# Sequential edits to a minibinder against 3-dehydroquinate dehydratase

The target was 3-dehydroquinate dehydratase from Pseudomonadota.

Target sequence: MHLAYVSLPGRGANDRFLAAIAERAQAAGLRLAGTVQVNIQREGRIKCDMDLRVLPGGPVLRISEDRGNGARGCRLDAGVLEAAVLGVTAALPGADLLLVNKFGKQEADGRGFAPLIAEALSRGIPVLAGVNGLNLPAFQAFADGLAAPLAADQALVMDWCRRVCRLQPA

Starting binder sequence: MSKEERKKLQEKLFILKLKSKQMSKEEVKKEAKKILKEFKMTPEEVKKLKISGNPKRLVARYLLQ

The two are predicted to dock like this:
Amino acid sequence: MHLAYVSLPGRGANDRFLAAIAERAQAAGLRLAGTVQVNIQREGRIKCDMDLRVLPGGPVLRISEDRGNGARGCRLDAGVLEAAVLGVTAALPGADLLLVNKFGKQEADGRGFAPLIAEALSRGIPVLAGVNGLNLPAFQAFADGLAAPLAADQALVMDWCRRVCRLQPA
Amino acid sequence: MSKEERKKLQEKLFILKLKSKQMSKEEVKKEAKKILKEFKMTPEEVKKLKISGNPKRLVARYLLQ
């Protein structure tokens, strides 16, 4: 079983790091399942834009946005989020690695991407998660002391991927 | 029981615990028994292991009534 996480300080740091890892892992021949967050600053929106790219080569889905239809605040698009979860689920059996860009409160409660983490681990598929410091205590409780912390260094994380994913598995 | 075997048992029970939210009680019990048989352990022996409490609680809930 291989469950690992990164926890970088700073807004968006985990997301940028994991997106870079996803690119390097795919270039190295790994088949990925999961999500990475893409740049939410492309339109200058204030607080609600959250776009996920579904791996390995799936669409970019906006799962939270300011709809601009007179509604106050941001809205989570449950249908778009559900589509993202379904896409990752479909890719998981053929994947060498599951990337979970953000482990948060929903995952700590067993929702969101938590069932996919369980399924990946049950299939012997390594999991790499991004965990903000605020959510780190909840993640450690979820992982039951079995998750390995990884240094926020792309080369070291790629070395881990090569060890646990067995590049070009049969 | 070796340190490696103890860790592997803990990992299998941890994964079962995570999946149990999507399984019937009978399915969880069956899988827990299968895991313990693989490691030649009784539920009482698992209770005494130096492992985290979550695997122990799963075994107690489903195999010790």

All structures and outcomes described here were computed, and none was measured experimentally.

## 1. I15T

Compared with the starting design, the initial reference, I15T was predicted to reduce affinity. Binder I15, in helix 1, had rested against target M1, L121 and S122, whereas the threonine candidate could not be placed reliably on the target. A smaller, more polar side chain probably suited this largely nonpolar patch less well.

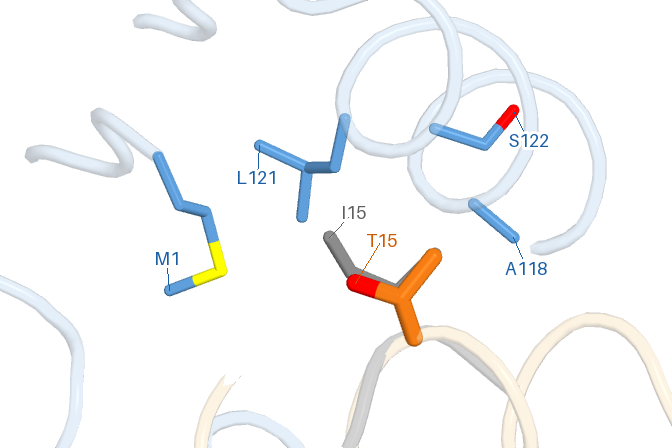
I15T beside target M1, A118, L121 and S122, with the old side chain gray, the new one orange and target residues blue. These views use one predicted model apiece and draw its polar contacts as dashes; the text counts only contacts that most of the models share.

## 2. G53K

When G53K was introduced, predicted binding improved. The glycine, in binder helix 4, had made no consistent target contact. K53 formed a backbone hydrogen bond to target D144, and binder N54 exchanged its side-chain bond to D144 for a backbone one. Replacing flexible glycine may have steadied the helix, presenting its backbone to the aspartate. This candidate became the reference.

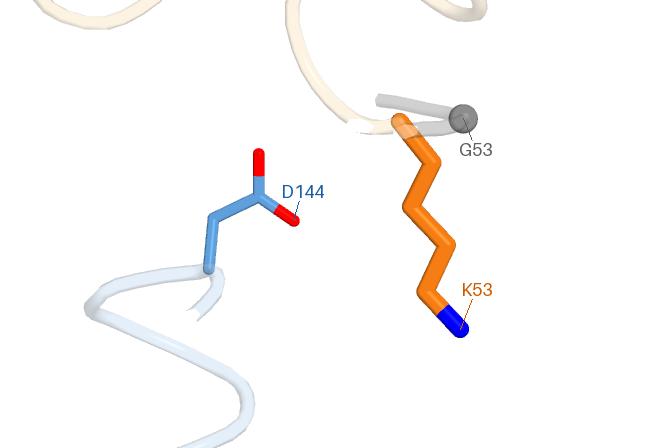
G53K near target D144.

## 3. L18Q

Modelled binding of the L18Q candidate was far weaker than that of the reference. Glutamine occupied leucine's place in helix 1, against target A118 and F142, probably at the cost of burying a polar amide on a hydrophobic surface. Despite some new contacts elsewhere, hydrogen bonds from binder E11 to target M1 and binder N54 to target D144 disappeared.

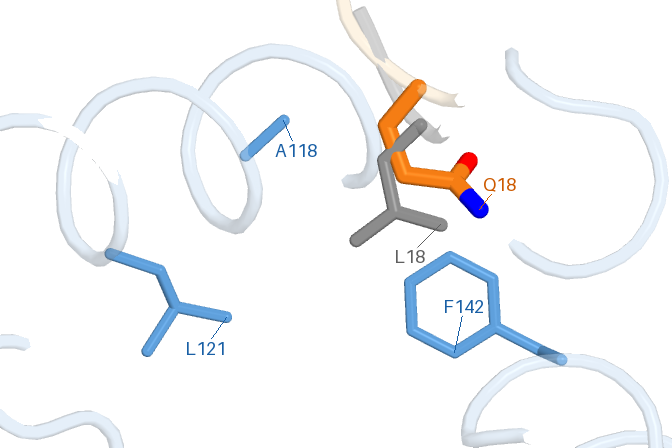
L18Q with target A118, L121 and F142.

## 4. Q10L/Q22F

With Q10L/Q22F in helix 1, the candidate was predicted to bind much worse. Binder L10 gave up glutamine's contact with target L146, while F22 stayed against target P115. Binder K17 gained a salt bridge to target D144, but the bridge from binder K19 to target E119 was lost, as was binder S52's hydrogen bond to D144. Neither edit could be blamed individually.

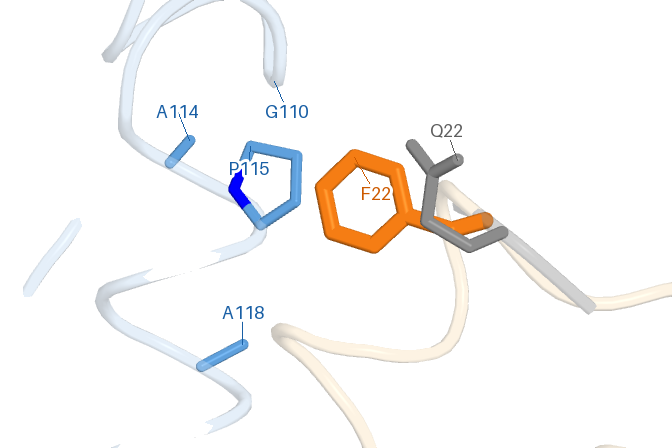
Q22F with target G110, A114, P115 and A118.

## 5. N54Q

N54Q gave a likely better binder than the reference. In helix 4, glutamine retained asparagine's backbone hydrogen bond and packing with target D144, and added hydrogen bonds to the backbone of target A141 and F142. Its extra methylene plausibly brought the amide within reach of these helical residues. The edit was carried forward alongside G53K.

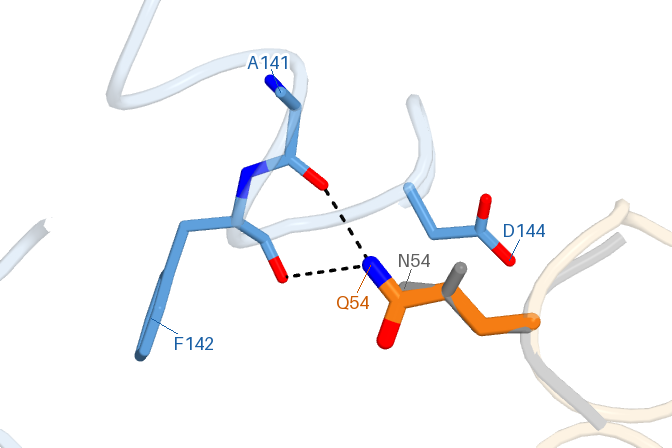
N54Q with target A141, F142 and D144.

## 6. L18H/K19N

Carrying L18H/K19N, the candidate was probably a much weaker binder than the reference. Binder H18 remained against target A118 and F142, but N19 only grazed target S122, where lysine had lain against both A118 and S122. Binder I15 also lost contact with target M1 and L121. The result was consistent with polarity being unfavorable at position 18, although K19N may have contributed.

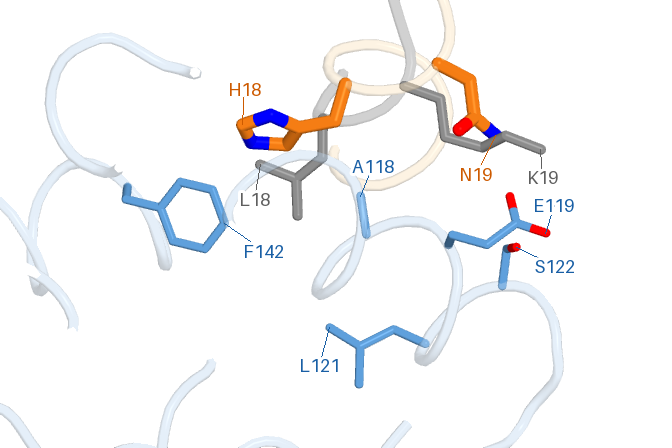
L18H/K19N with target A118, E119, L121, S122 and F142.

## 7. K21M/P55Q

K21M/P55Q was predicted to reduce affinity sharply relative to the reference. In binder helix 1, M21 lost lysine's marginal contact with target D109 and G110, while position 55, in helix 4, remained peripheral. Hydrogen bonds from binder K53 to target D144 and binder Q54 to target F142 disappeared, although Q54 gained one to D144. Removing proline may have disturbed this segment, but the two effects were not separated.

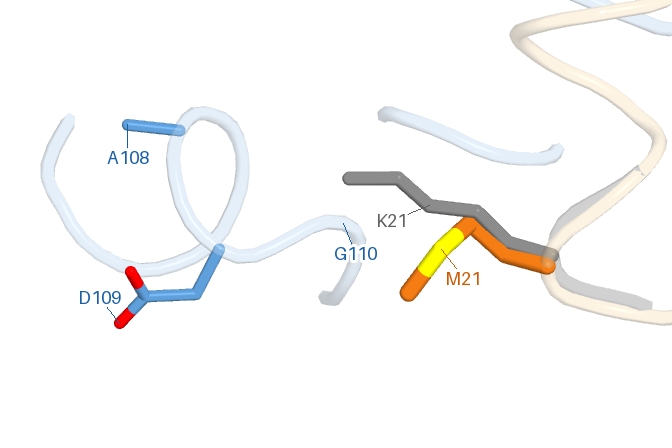
K21M near target A108, D109 and G110.

## 8. L18V/K19S

On introduction of L18V/K19S, computed binding declined. Binder V18 still met target A118 and F142, whereas S19 merely brushed A118 and no longer lay against target S122. Both side chains were shorter and may have covered the target helix less fully. A new hydrogen bond from binder K21 to the backbone of target D109 evidently did not compensate.

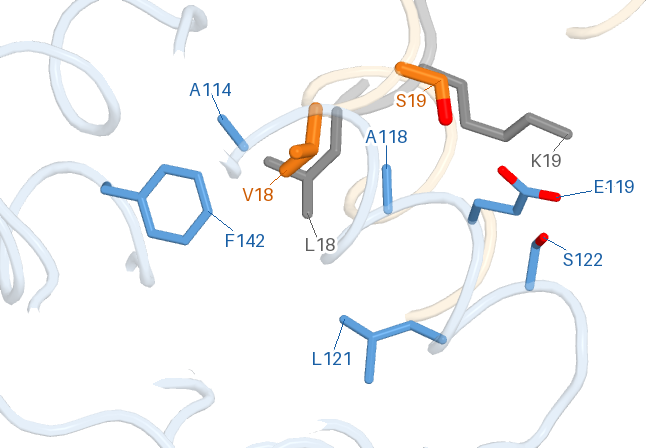
L18V/K19S with target A114, A118, E119, L121, S122 and F142.

## 9. E11D/K19L

For the E11D/K19L candidate, predicted binding was stronger than for the reference. In helix 1, D11 preserved glutamate's packing against target M1 and its hydrogen bond to that residue's backbone. Binder L19 kept contact with target A118 but not S122. Leucine may have suited the nonpolar alanine, but no added contact explained the gain, and neither edit was tested alone. Both entered the reference.

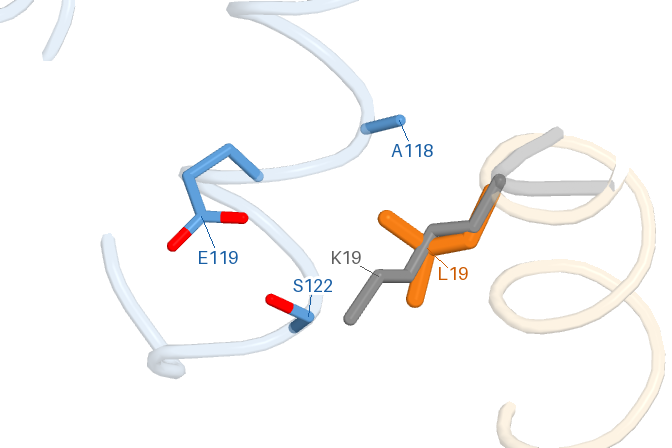
K19L with target A118, E119 and S122.

## 10. P55Y

With P55Y in place, the candidate was expected to bind far worse. Binder P55 had only skimmed target D144. Tyrosine hydrogen-bonded to that residue, and binder K17 gained a salt bridge to it. However, binder S52 lost its bond to D144, and both binder Q10 and S52 lost contact with target L146. As in candidate 7, proline may have mattered for local geometry more than for direct contact.

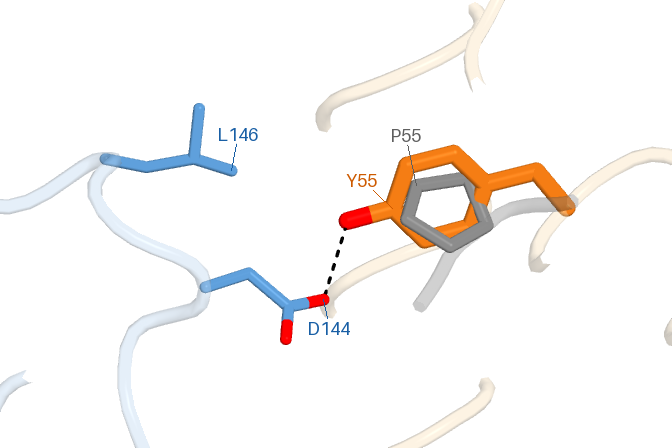
P55Y with target D144 and L146.

## 11. K7R

K7R gave a candidate likely on par with the reference. Lysine and arginine at this helix 1 position each made only glancing contact with target M1, so little change was to be expected from a swap that conserved charge. The edit was not retained.

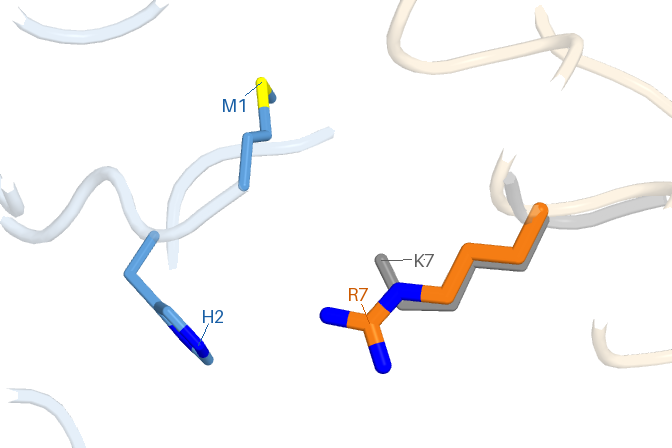
K7R near target M1 and H2.

## 12. L18V

Carrying L18V as its only new edit, the candidate was probably a weaker binder than the reference. Valine kept contact with target A118 and F142 and added A114. Neighboring binder residues also gained contacts, while binder I15 lost target M1. Hydrophobicity alone thus seemed insufficient: shorter, β-branched valine may have fitted less well and is less favorable in a helix.

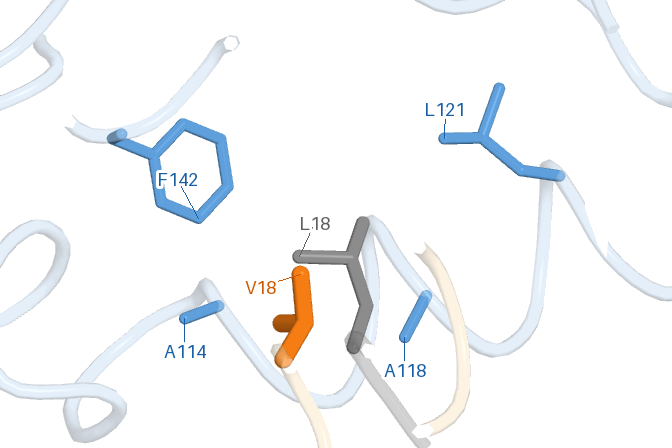
L18V with target A114, A118, L121 and F142.

## 13. D11W

Relative to the reference, D11W was predicted to lower affinity. Tryptophan spread across target M1, L3, L121 and L146 but lacked aspartate's hydrogen bond to the M1 backbone. Binder F14 lost contact with target M1, and binder S52 with target L146. The large ring apparently sacrificed a bond that either acidic residue could make, and may have crowded its neighbors.

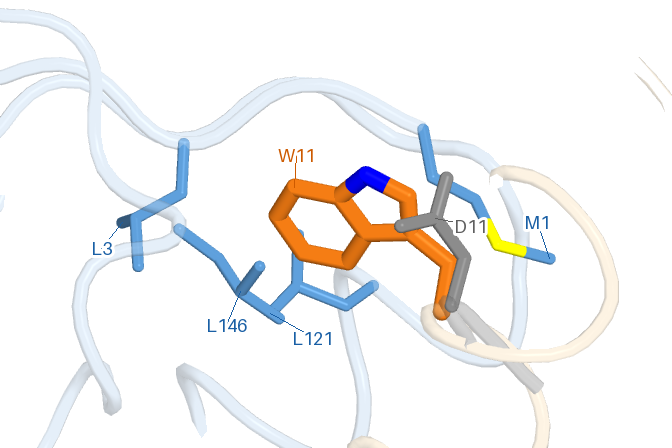
D11W with target M1, L3, L121 and L146.

## 14. S52H

When S52H was introduced into the binder loop preceding helix 4, modelled binding weakened. Serine had hydrogen-bonded to the side chain of target D144 and touched target L146. Histidine bonded instead to the D144 backbone and lay against target G145 and L146. Binder Q10 lost L146, and binder Q54 lost its bond to target F142, suggesting that a small hydroxyl fitted better.

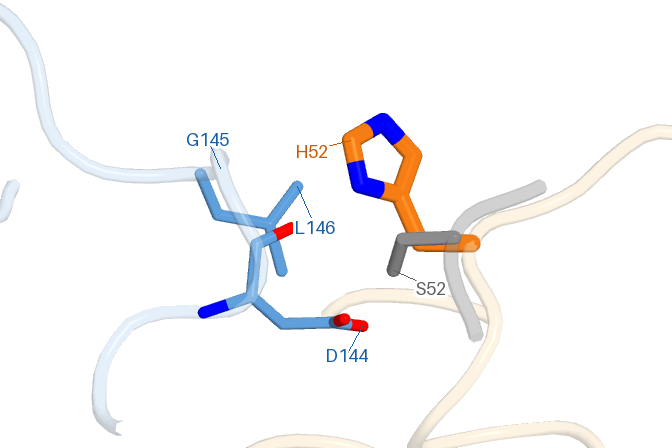
S52H with target D144, G145 and L146.

## 15. Q10Y

Predicted binding of the Q10Y candidate fell far below that of the reference. Tyrosine kept glutamine's contact with target L146 and added a hydrogen bond to target D144. However, bonds from binder D11 to target M1 and binder K53 to D144 were lost, along with binder S52's contact with L146. The new bond seemed to come at the expense of the existing network.

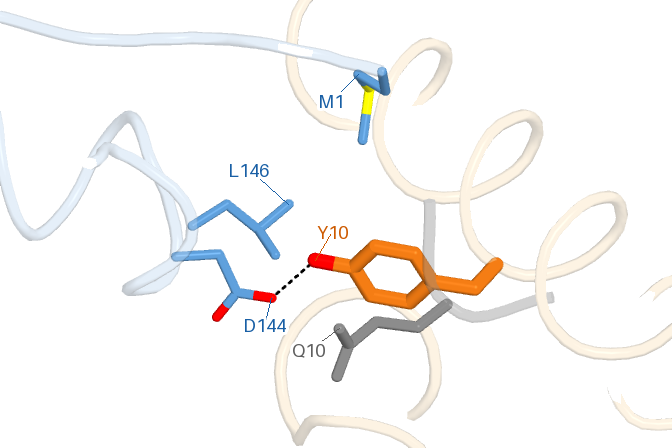
Q10Y with target M1, D144 and L146.

## 16. L19H/Q54Y

With L19H/Q54Y in place, the candidate was predicted to bind much worse. Binder H19 kept contact with target A118, reached target S122 and hydrogen-bonded to target E119. Binder Y54 retained glutamine's interactions with target A141 and D144 but lost the bond to the F142 backbone. That loss may have contributed, though the contacts did not clearly explain so large a decline or assign it to either edit.

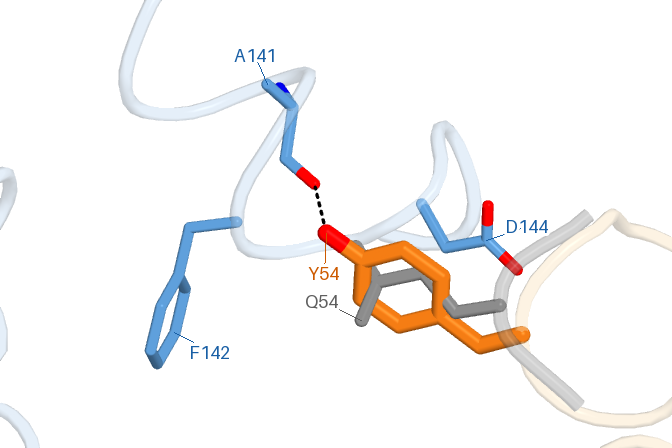
Q54Y with target A141, F142 and D144.

## Final design and preferences of the target

The best design overall was candidate 9, carrying E11D/K19L/G53K/N54Q. It was predicted to bind far better than the starting design, and its interface was modelled with confidence.

Final binder sequence: MSKEERKKLQDKLFILKLLSKQMSKEEVKKEAKKILKEFKMTPEEVKKLKISKQPKRLVARYLLQ

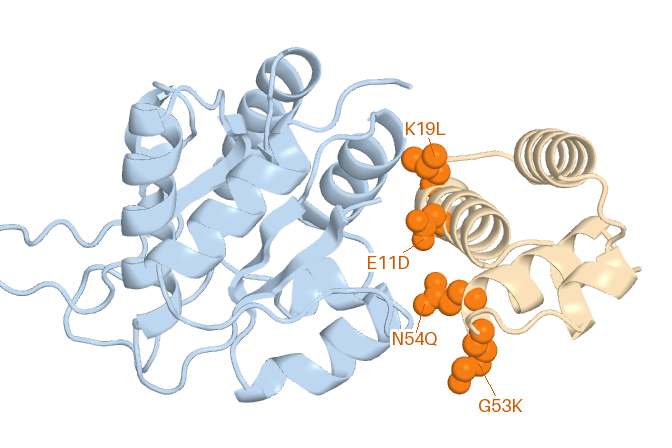
The final complex, with the target pale blue, the binder pale orange and side chains that differ from the start as orange spheres.

The predictions favored a hydrophobic face on binder helix 1, with I15 against target M1, L121 and S122, and L18 against target A118 and F142. Smaller or more polar replacements fared worse. Binder F14, never edited, lay against target M1, A143, D144 and L146. An acidic residue at binder position 11 bonded to the target M1 backbone, and leucine at position 19 covered target A118, although D11 and L19 were favored only as a pair.

Around target D144, the predictions favored a precise polar arrangement: a small hydroxyl at binder position 52, backbone hydrogen bonds from K53 and Q54, and a glutamine at 54 long enough to reach the backbone of target A141 and F142. Binder Q10, against target L146, and the peripheral P55 appeared best left unchanged. The predictions disfavored aromatic replacements at binder positions 10, 11, 52 and 55, each of which made new contacts while established ones were lost.